A binder for this site on the Sphingomonas UPF0235 protein LVY65_04960 faces a mixed chemical problem. The surface is built from strands and adjoining loops, where small and nonpolar residues lie among serines, glutamates and arginines, so a partner must bury hydrocarbon without depriving polar groups of hydrogen bonds. The binder here is a nanobody of 118 residues.

Target sequence: MKRPDAGCAIAIRVTTRSSKPGIGDWRKDADGREELEIRVSAAPTDGEANAAVIKLLAKKLGIPRSSIEIVSGESSRHKRIALAIDEAELRTRLS

Starting nanobody: QVQLVQSGGGLVQAGGSLRLSCAASVRFLSLFDIGWYRQAPGKQRELVADISGSGSTNYADSGKGRFTISRDNAKNTVYLQMNRLKPEDTAVYYCHASLNVPGGYDAWGQGTQVTVSS

Computed backbone of the complex, before any changes:
């Protein structure tokens, strides 16, 4: 019997045009919902910022870009990301 | 945004069968809980069946024993097999996908009409 692939979904908040690109800390938004802060140097143009987010996550987590999908918020600083890595492992690799 | 595209509805005689399909636009359908809901005219939308990302199924009493939900993750598609249909099953059927993420996320299919004639 095949087991389901490991995976999780996270909420992120993106800052564009950053002079210090990288993955920041987990923060709560105004409604108390946890978001991972991600800074990119790219302009706020949807395609460029989104590609930069995926690249940073893939590099930091050591997983292919195809294992990362923006499932909502493509035009928003607040995005929801699905990833083919279990959440505990994701949090370990991001710390 | 997740898109859910439904097919397979139509008109069928009582006692007949239909299979509804819901094709999802995501690469990782296994992360989503998928449900089928229905809404008859003048009634509230009600759950028919759901299937978790891990494959656990749940059925409403109205279709239990007659309806089977299944998923094919390779095709990013969820199915509802409906057997021994009754006129009371006449409704618009909607697939629904939900994702366990802070703040939640869900998406609905466009709906498909199922009409069961006596």
């Amino acid at each position: 019997m095949k087991r389901p692939d490991a995976g999780c979904a996270i909420a992120i908040r993106v800052t564009t045009r950053s002079s210090k690109p990288g993955i920041g800390d987990w923060r709560k938004d105004a409604d108390g919902r946890e978001e991972l802060e991600i800074r990119v140097s790219a302009a706020p143009t949807d395609g460029e910022a989104n590609a930069a987010v995926i690249k940073l996550l893939a590099k930091k987590l050591g997983i292919p870009r195809s294992s990362i999908e923006i499932v909502s918020g493509e035009s928003s600083r607040h995005k929801r990301i699905a990833l083919a890595i279990d959440e505990a492992e994701l949090r370990t690799r991001l710390s | 945004q997740v898109q859910l595209v439904q097919s397979g509805g139509g008109l069928v005689q009582a006692g007949g069968s239909l299979r509804l399909s819901c094709a999802a636009s995501v690469r990782f359908l296994s992360l989503f809980d998928i449900g089928w809901y229905r809404q008859a005219p003048g009634k509230q939308r009600e759950l028919v069946a759901d299937i978790s990302g891990s494959g656990s199924t749940n059925y409403a009493d109205s279709g239990k024993g007659r309806f089977t939900i299944s998923r094919d993750n390779a095709k990013n598609t969820v199915y509802l097999q409906m057997n021994r249909l009754k006129p009371e099953d006449t409704a618009v059927y909607y697939c629904h996908a939900s994702l366990n993420v802070p703040g939640g996320y869900d998406a609905w299919g466009q709906g498909t009409q199922v009409t069961v004639s006596s």

All structures and binding effects described here are computed predictions, not measurements. Numbering is sequential along each chain rather than by an antibody scheme, and residues belong to the binder unless assigned to the target.

The starting model engages the target through two loops, CDR1 (Arg27, Phe28 and Leu31) and CDR3 (Leu99, Val101, Gly104 and Tyr105). Each candidate adds script-chosen substitutions to the baseline, meaning the best design so far.

The first candidate is F28Y+S30R, in CDR1. Phe28 rests against target Ser67, Ile68, Glu69, Ala82 and Ala84, while Ser30 grazes target Asp5. On this prediction, the pair would make binding much weaker. No reliable pose emerges. A hydroxyl or a long charged side chain may be costly to bury here, but the two effects cannot be separated.

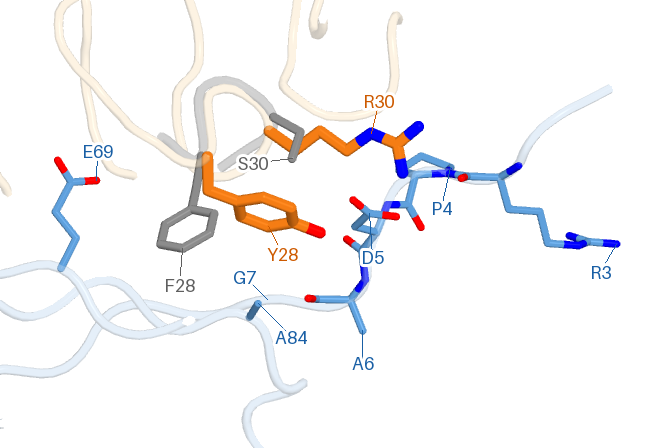
F28Y+S30R overlaid on the earlier pose near target Asp5, Glu69 and Ala84, with old side chains gray, new ones orange and target residues blue. Each close-up shows one of several predicted models, with close polar atoms joined by dashes; the description keeps to bonds found in a majority of the models.

R27Y+L99G+V101Y alters both loops. Arg27 hydrogen-bonds to the backbone of target Ser66 and Ile68, Leu99 touches target Ala9, and Val101 covers target Ala9, Ile10, Ala11 and Arg80. The predicted consequence is greatly weakened binding. The binder cannot be placed with confidence, plausibly because tyrosine cannot reproduce arginine's array of hydrogen-bond donors and both aliphatic contacts in CDR3 are disturbed.

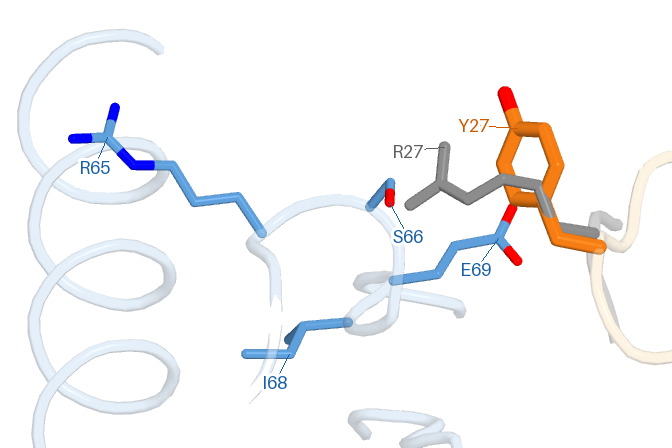
R27Y overlaid on the earlier pose, near target Ser66, Ile68 and Glu69.

V26I+F28S+P102H replaces the well-packed Phe28 and two marginal residues, Val26 beside target Glu69 and Pro102, in CDR3, near target Arg33 and Glu34. Put simply, this binder is expected to stick far less tightly. Its position is unresolved, and the loss of nonpolar surface at position 28 is one likely cause.

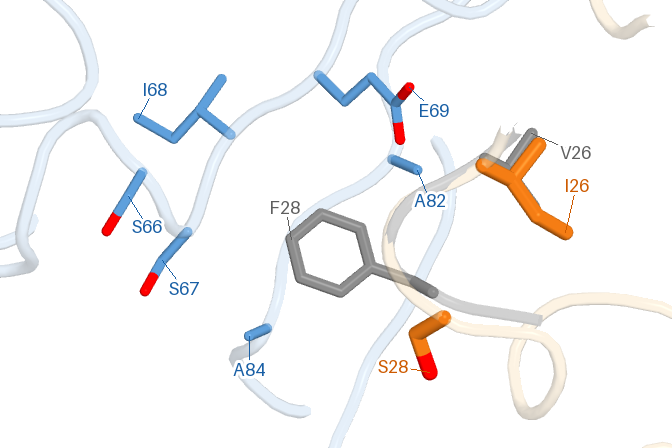
V26I+F28S overlaid on the earlier pose, near target Glu69, Ala82 and Ala84.

F28L+G53S exchanges the same ring for a branched aliphatic side chain and alters a CDR2 glycine that makes no lasting contact. Relative to the baseline, it is predicted to bind far better, and both substitutions are carried forward. Leu28 lies against target Ala82 and Leu83 and forms a backbone hydrogen bond to target Glu69, with which Arg27 gains a salt bridge. Since Ser53 stays off the target, a better fit of leucine is the likelier explanation, though it is not isolated.

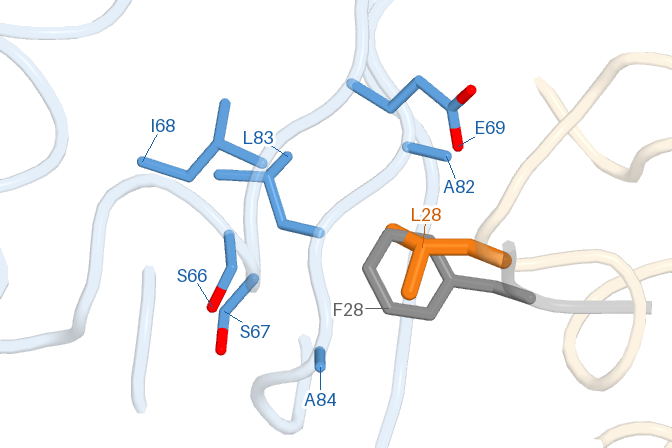
F28L with target Glu69, Ala82 and Leu83.

R27Y+F32R+P102Y replaces that arginine, the peripheral Pro102, and Phe32, a CDR1 residue resting on target Val71. In a word, the predicted effect is worse, and by a wide margin. No dependable complex results. Losing arginine's polar bonds and bringing a charge to a valine could both contribute.

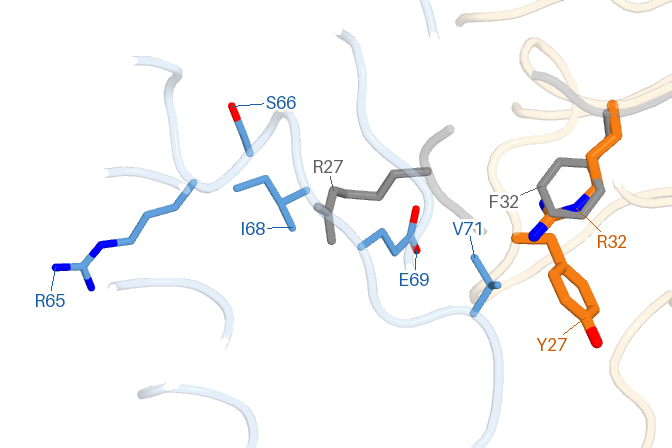
R27Y+F32R overlaid on the earlier pose, near target Ser66, Glu69 and Val71.

In V26Y+V101K+G103D, the outgoing Val26 contacts target Glu69, Val101 meets target Ala9, Ile10 and Arg80, and Gly103 skims target Arg33 and Arg80. On this prediction, binding would be much weaker. The pose shifts: Tyr26 keeps its neighbour, Lys101 touches target Cys8 and pairs backbones with target Ala9, and Asp103 meets target Arg33 without a salt bridge. Lysine may be poorly suited to a nonpolar patch bordered by arginine.

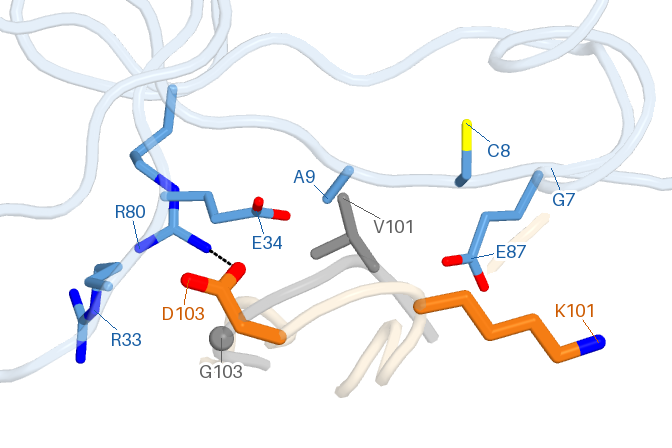
V101K+G103D near target Cys8, Ala9 and Arg33, with the old binder overlaid on the new pose.

V101I+G104S enlarges the same valine and gives a side chain to Gly104, whose backbone hydrogen-bonds to target Arg80. The computed consequence is sharply weakened binding. Ser104 keeps that bond, but Ile101 lacks the contact with target Ile10, and the Arg27 salt bridge disappears. CDR3 may have little spare room, although these modest changes hardly explain so large an effect.

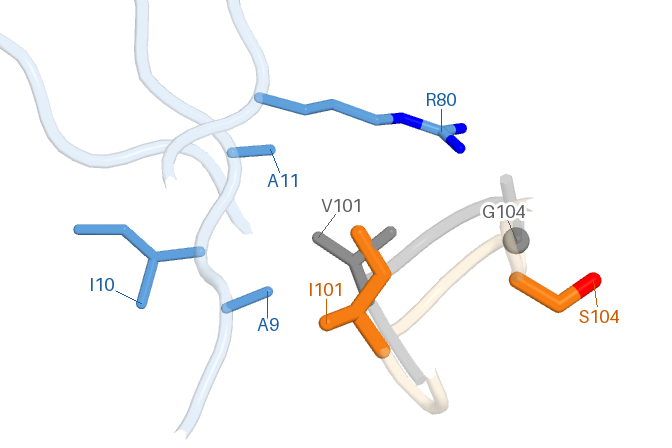
V101I+G104S with target Ala9, Ile10, Ala11 and Arg80.

L28R+I34V+S98F changes Leu28, seated on target Ala82 and Leu83, along with Ile34 in CDR1 and Ser98 in CDR3, neither in steady contact. Put simply, the modelled binder sticks much less tightly. It finds no convincing pose, perhaps because arginine brings a charge onto nonpolar surface.

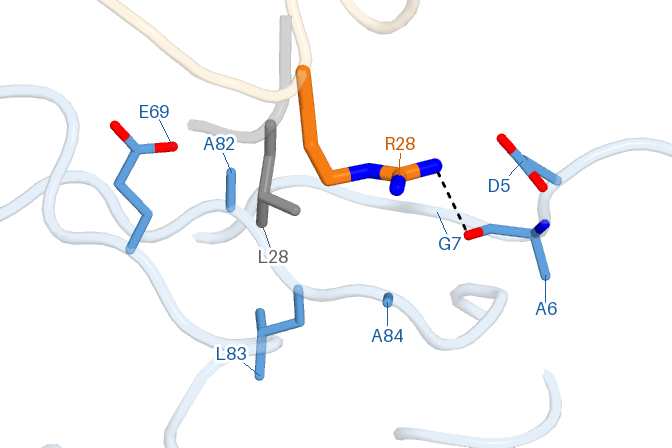
L28R with target Ala82, Leu83 and Ala84.

V26N+L28T+G103D introduces polar groups where Val26 meets target Glu69, Leu28 meets target Ala82 and Leu83, and Gly103 approaches target Arg33. Relative to the baseline, it is expected to bind far worse. The geometry is uncertain, but threonine, shorter and more polar than leucine, may leave its site poorly filled.

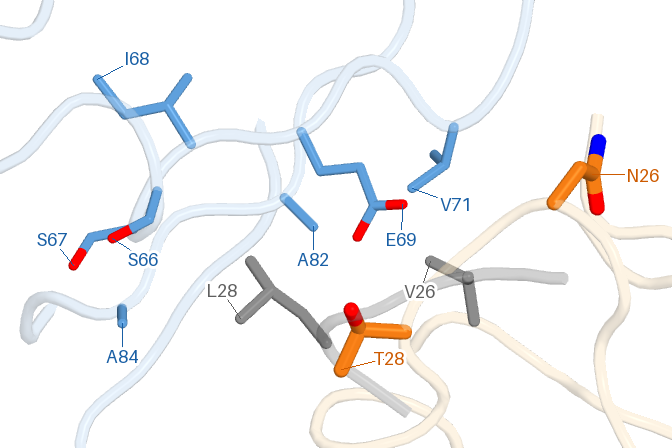
V26N+L28T overlaid on the earlier pose, near target Glu69, Val71 and Ala82.

L28Y+G103Y+Y105K again changes Leu28 and Gly103, together with Tyr105, which lies against target Ser72 and Arg80. Summed up briefly, the prediction is much worse. With no trustworthy pose, added bulk at position 28 and loss of the ring at 105 remain only possible causes.

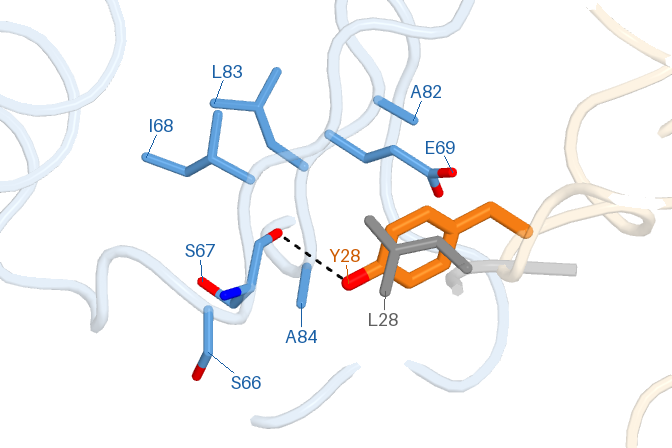
L28Y with target Ile68, Glu69, Ala82 and Leu83.

L99E+V101H replaces the two aliphatic CDR3 residues that share target Ala9. On this prediction, the pair would make binding far weaker. No well-defined complex is obtained. Glutamate and histidine would presumably have to shed water against a patch that offers little polar compensation.

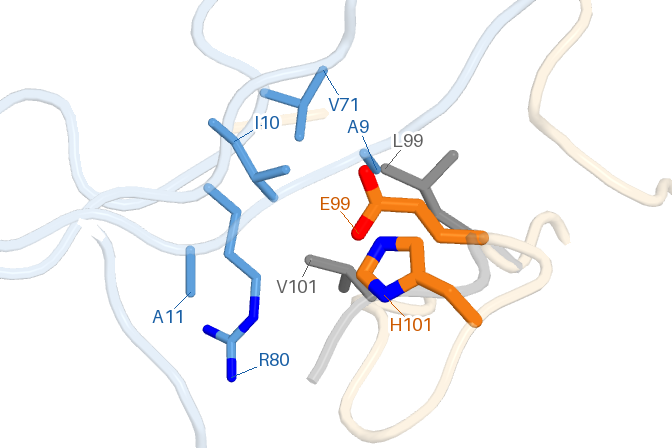
L99E+V101H overlaid on the earlier pose, near target Ala9, Ile10 and Arg80.

P102V+G103R+Y105W changes the loosely engaged Pro102 and Gly103 and enlarges the ring on target Ser72 and Arg80. The predicted consequence is greatly weakened binding. Val102 makes no stable contact, and Arg103 forms salt bridges with target Glu34 and Glu87 but approaches target Arg91. Trp105 touches target Val71 and Ser72, leaving target Arg80, while Leu28 and Val101 lose target Leu83 and Ile10, respectively. Repulsion and disturbed packing may outweigh the new ion pairs.

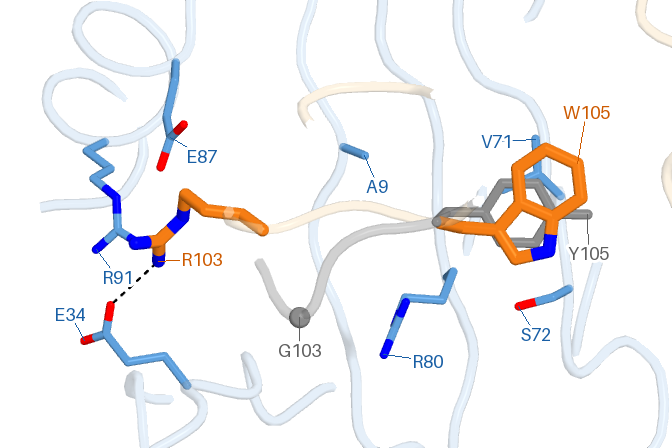
G103R+Y105W near target Glu34, Ser72, Glu87 and Arg91, with the old binder overlaid on the new pose.

L31V+S98F+N100K shortens Leu31, which contacts target Gly7 and Ala82, and changes the uninvolved Ser98 and Asn100, which brushes target Ala9. Put simply, this binder is predicted to stick more tightly, and it becomes the baseline. Val31 adds target Cys8, Leu28 adds target Ser67 and Ile68, and Val101 adds target Ala11, whereas Phe98 and Lys100 gain nothing. The smaller valine may let both loops settle closer. The Arg27 salt bridge is lost, which suggests that it is dispensable.

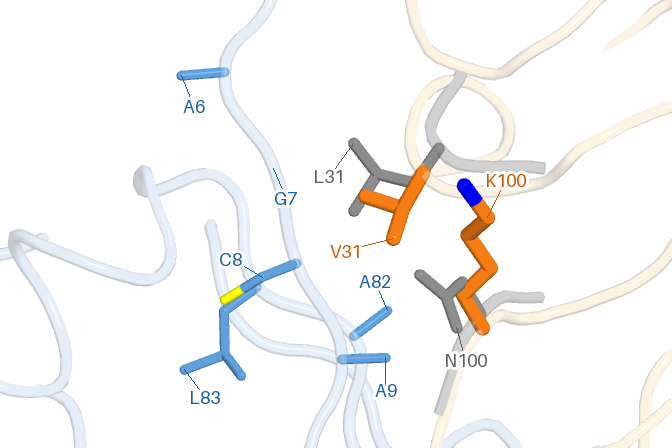
L31V+N100K with target Gly7, Cys8, Ala9 and Ala82.

S30F+I34T alters two CDR1 residues, Ser30, which only grazes target Asp5, and Ile34, which lies off the interface. Relative to the baseline, the model indicates better binding, and both substitutions are retained. Phe30 rests on target Gly7 and Ala84, Val26 gains target Val71, and Thr34 remains out of contact. The ring probably helps by covering surface that such small target residues leave accessible, although an indirect effect of Thr34 is not excluded.

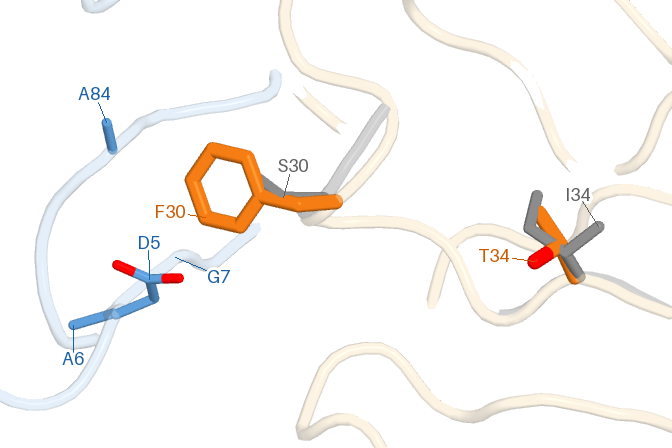
S30F+I34T with target Asp5, Gly7 and Ala84.

R27Q+F30L+G104L replaces that ring, the arginine bonded to the backbone of target Ser66 and Ile68, and Gly104, now only just reaching target Arg80. In short, predicted binding is far worse. No pose is reliable enough to assign a cause, but glutamine has less reach than arginine, and leucine at 104 could restrict the loop.

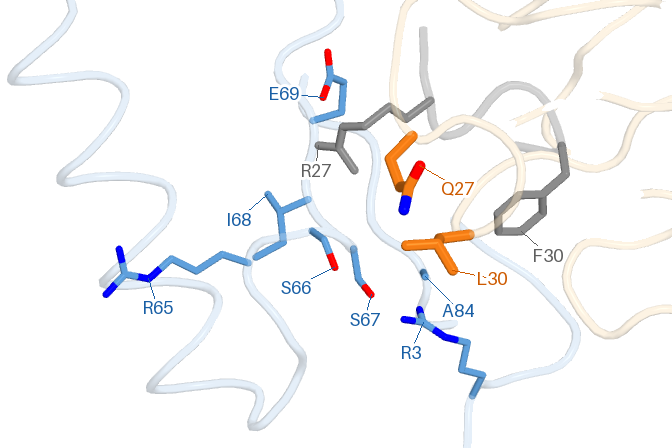
R27Q+F30L with target Ser66, Ile68, Glu69 and Ala84.

P102F+Y105E changes Pro102, now resting on target Arg33, and Tyr105, still against target Ser72 and Arg80. On this prediction, the pair would make binding weaker. Yet Phe102 contacts target Arg33 and Glu34 and forms a backbone hydrogen bond to target Arg80, while Glu105 hydrogen-bonds to target Ser72 and forms a salt bridge with target Arg80. The contacts do not explain the loss; desolvating glutamate or giving up proline's rigidity might.

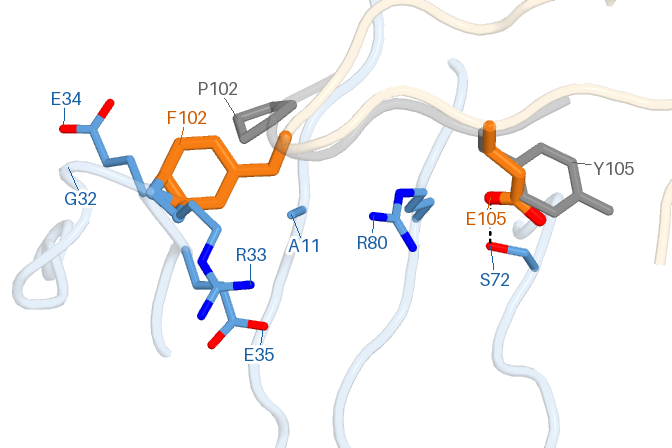
P102F+Y105E with target Arg33, Glu34, Ser72 and Arg80.

L28F+L99V+V101F reshapes three nonpolar residues: Leu28, which spans target Ser67 to Glu69, Ala82 and Leu83, and the CDR3 pair over target Ala9. The computed consequence is severely weakened binding. The binder has no settled placement, which suggests that these sites require shape as well as hydrophobicity.

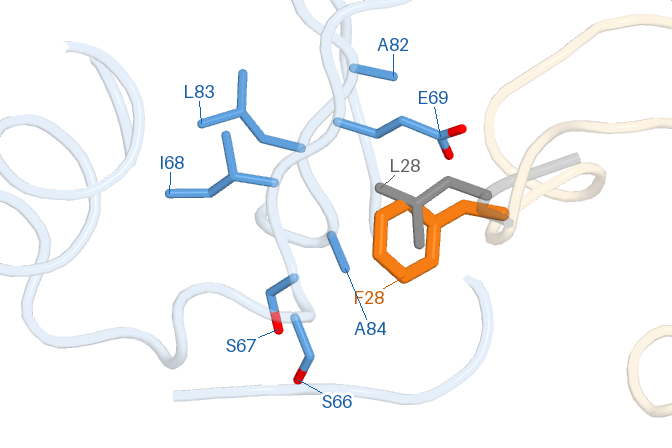
L28F with target Ser67, Ile68, Ala82 and Leu83.

L28F+F30S+V31L restores three starting residues in the part of CDR1 that covers target Gly7, Cys8, Ser67 to Glu69 and Ala82 to Ala84. Put simply, the binder is expected to stick much less tightly. Phe28 reaches target Ala84 but misses target Ile68 and Leu83, Ser30 disengages, and Leu31 keeps valine's partners. The loss therefore seems to arise mainly at positions 28 and 30.

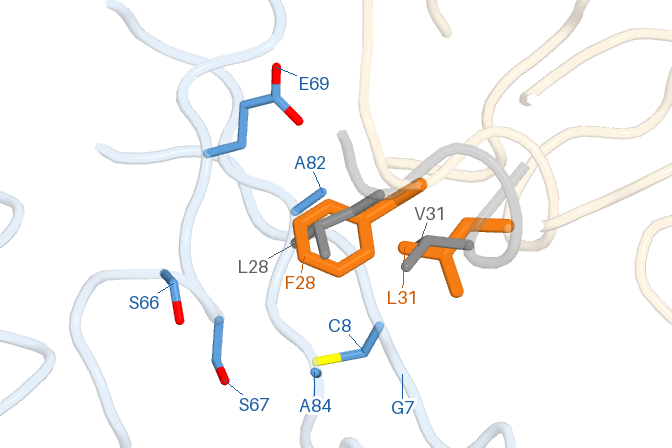
L28F+V31L with target Gly7, Cys8, Glu69 and Ala82.

L28Y+F30S leaves Val31 in place while replacing the leucine on target Ala82 and Leu83 and the ring on target Gly7 and Ala84. Relative to the baseline, it is predicted to bind far worse. Tyr28 hydrogen-bonds to the backbone of target Ser66 and touches target Ser67 and Ala84, but abandons leucine's other partners. Ser30 makes no lasting contact, and Val31 loses target Ala82. The new hydrogen bond apparently cannot repay the lost packing.

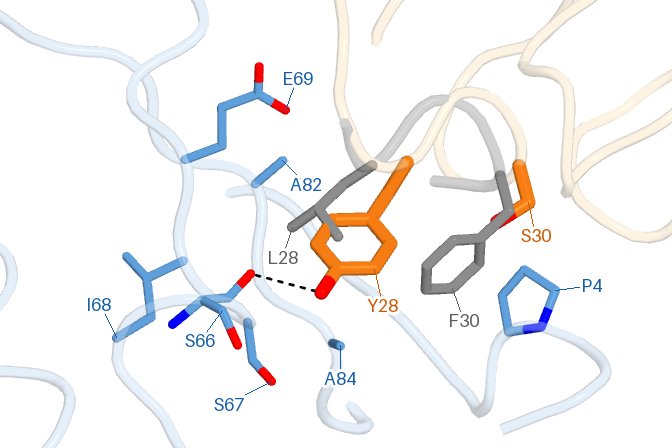
L28Y+F30S with target Ser66, Ser67, Ala82 and Ala84.

The best design overall is thus F28L+S30F+L31V+I34T+G53S+S98F+N100K. It is predicted to bind far better than the starting nanobody, and its interface is modelled with confidence.

Final sequence: QVQLVQSGGGLVQAGGSLRLSCAASVRLLFVFDTGWYRQAPGKQRELVADISSSGSTNYADSGKGRFTISRDNAKNTVYLQMNRLKPEDTAVYYCHAFLKVPGGYDAWGQGTQVTVSS

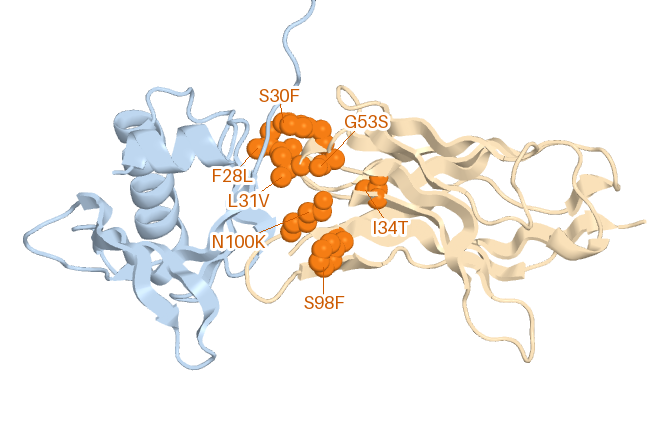
The whole final complex, with the target pale blue, the binder pale orange and side chains that differ from the start as orange spheres.

For this target, the predictions favor a closely fitted, largely nonpolar CDR1. Leucine at 28 lies between the target segments bearing Ile68 and Leu83, phenylalanine at 30 covers target Gly7 and Ala84, and valine at 31 meets target Gly7, Cys8 and Ala82. Beside them, arginine at 27 supplies hydrogen bonds to the target backbone, while Val26 and Phe32 cover target Val71. In CDR3, they favor leucine at 99 and valine at 101 over the strand around target Ala9, tyrosine at 105 against target Ser72 and Arg80, and the original proline and glycines at 102 to 104. The substitutions at 34, 53, 98 and 100 make little or no contact, and their individual value is unknown.

Because substitutions always come in groups, these preferences are inferences. With that limit, the predictions argue against aromatic, polar or charged residues at 28, anything larger than valine at 101, replacement of Arg27, and new salt bridges or hydrogen bonds obtained at the expense of well-fitted nonpolar packing.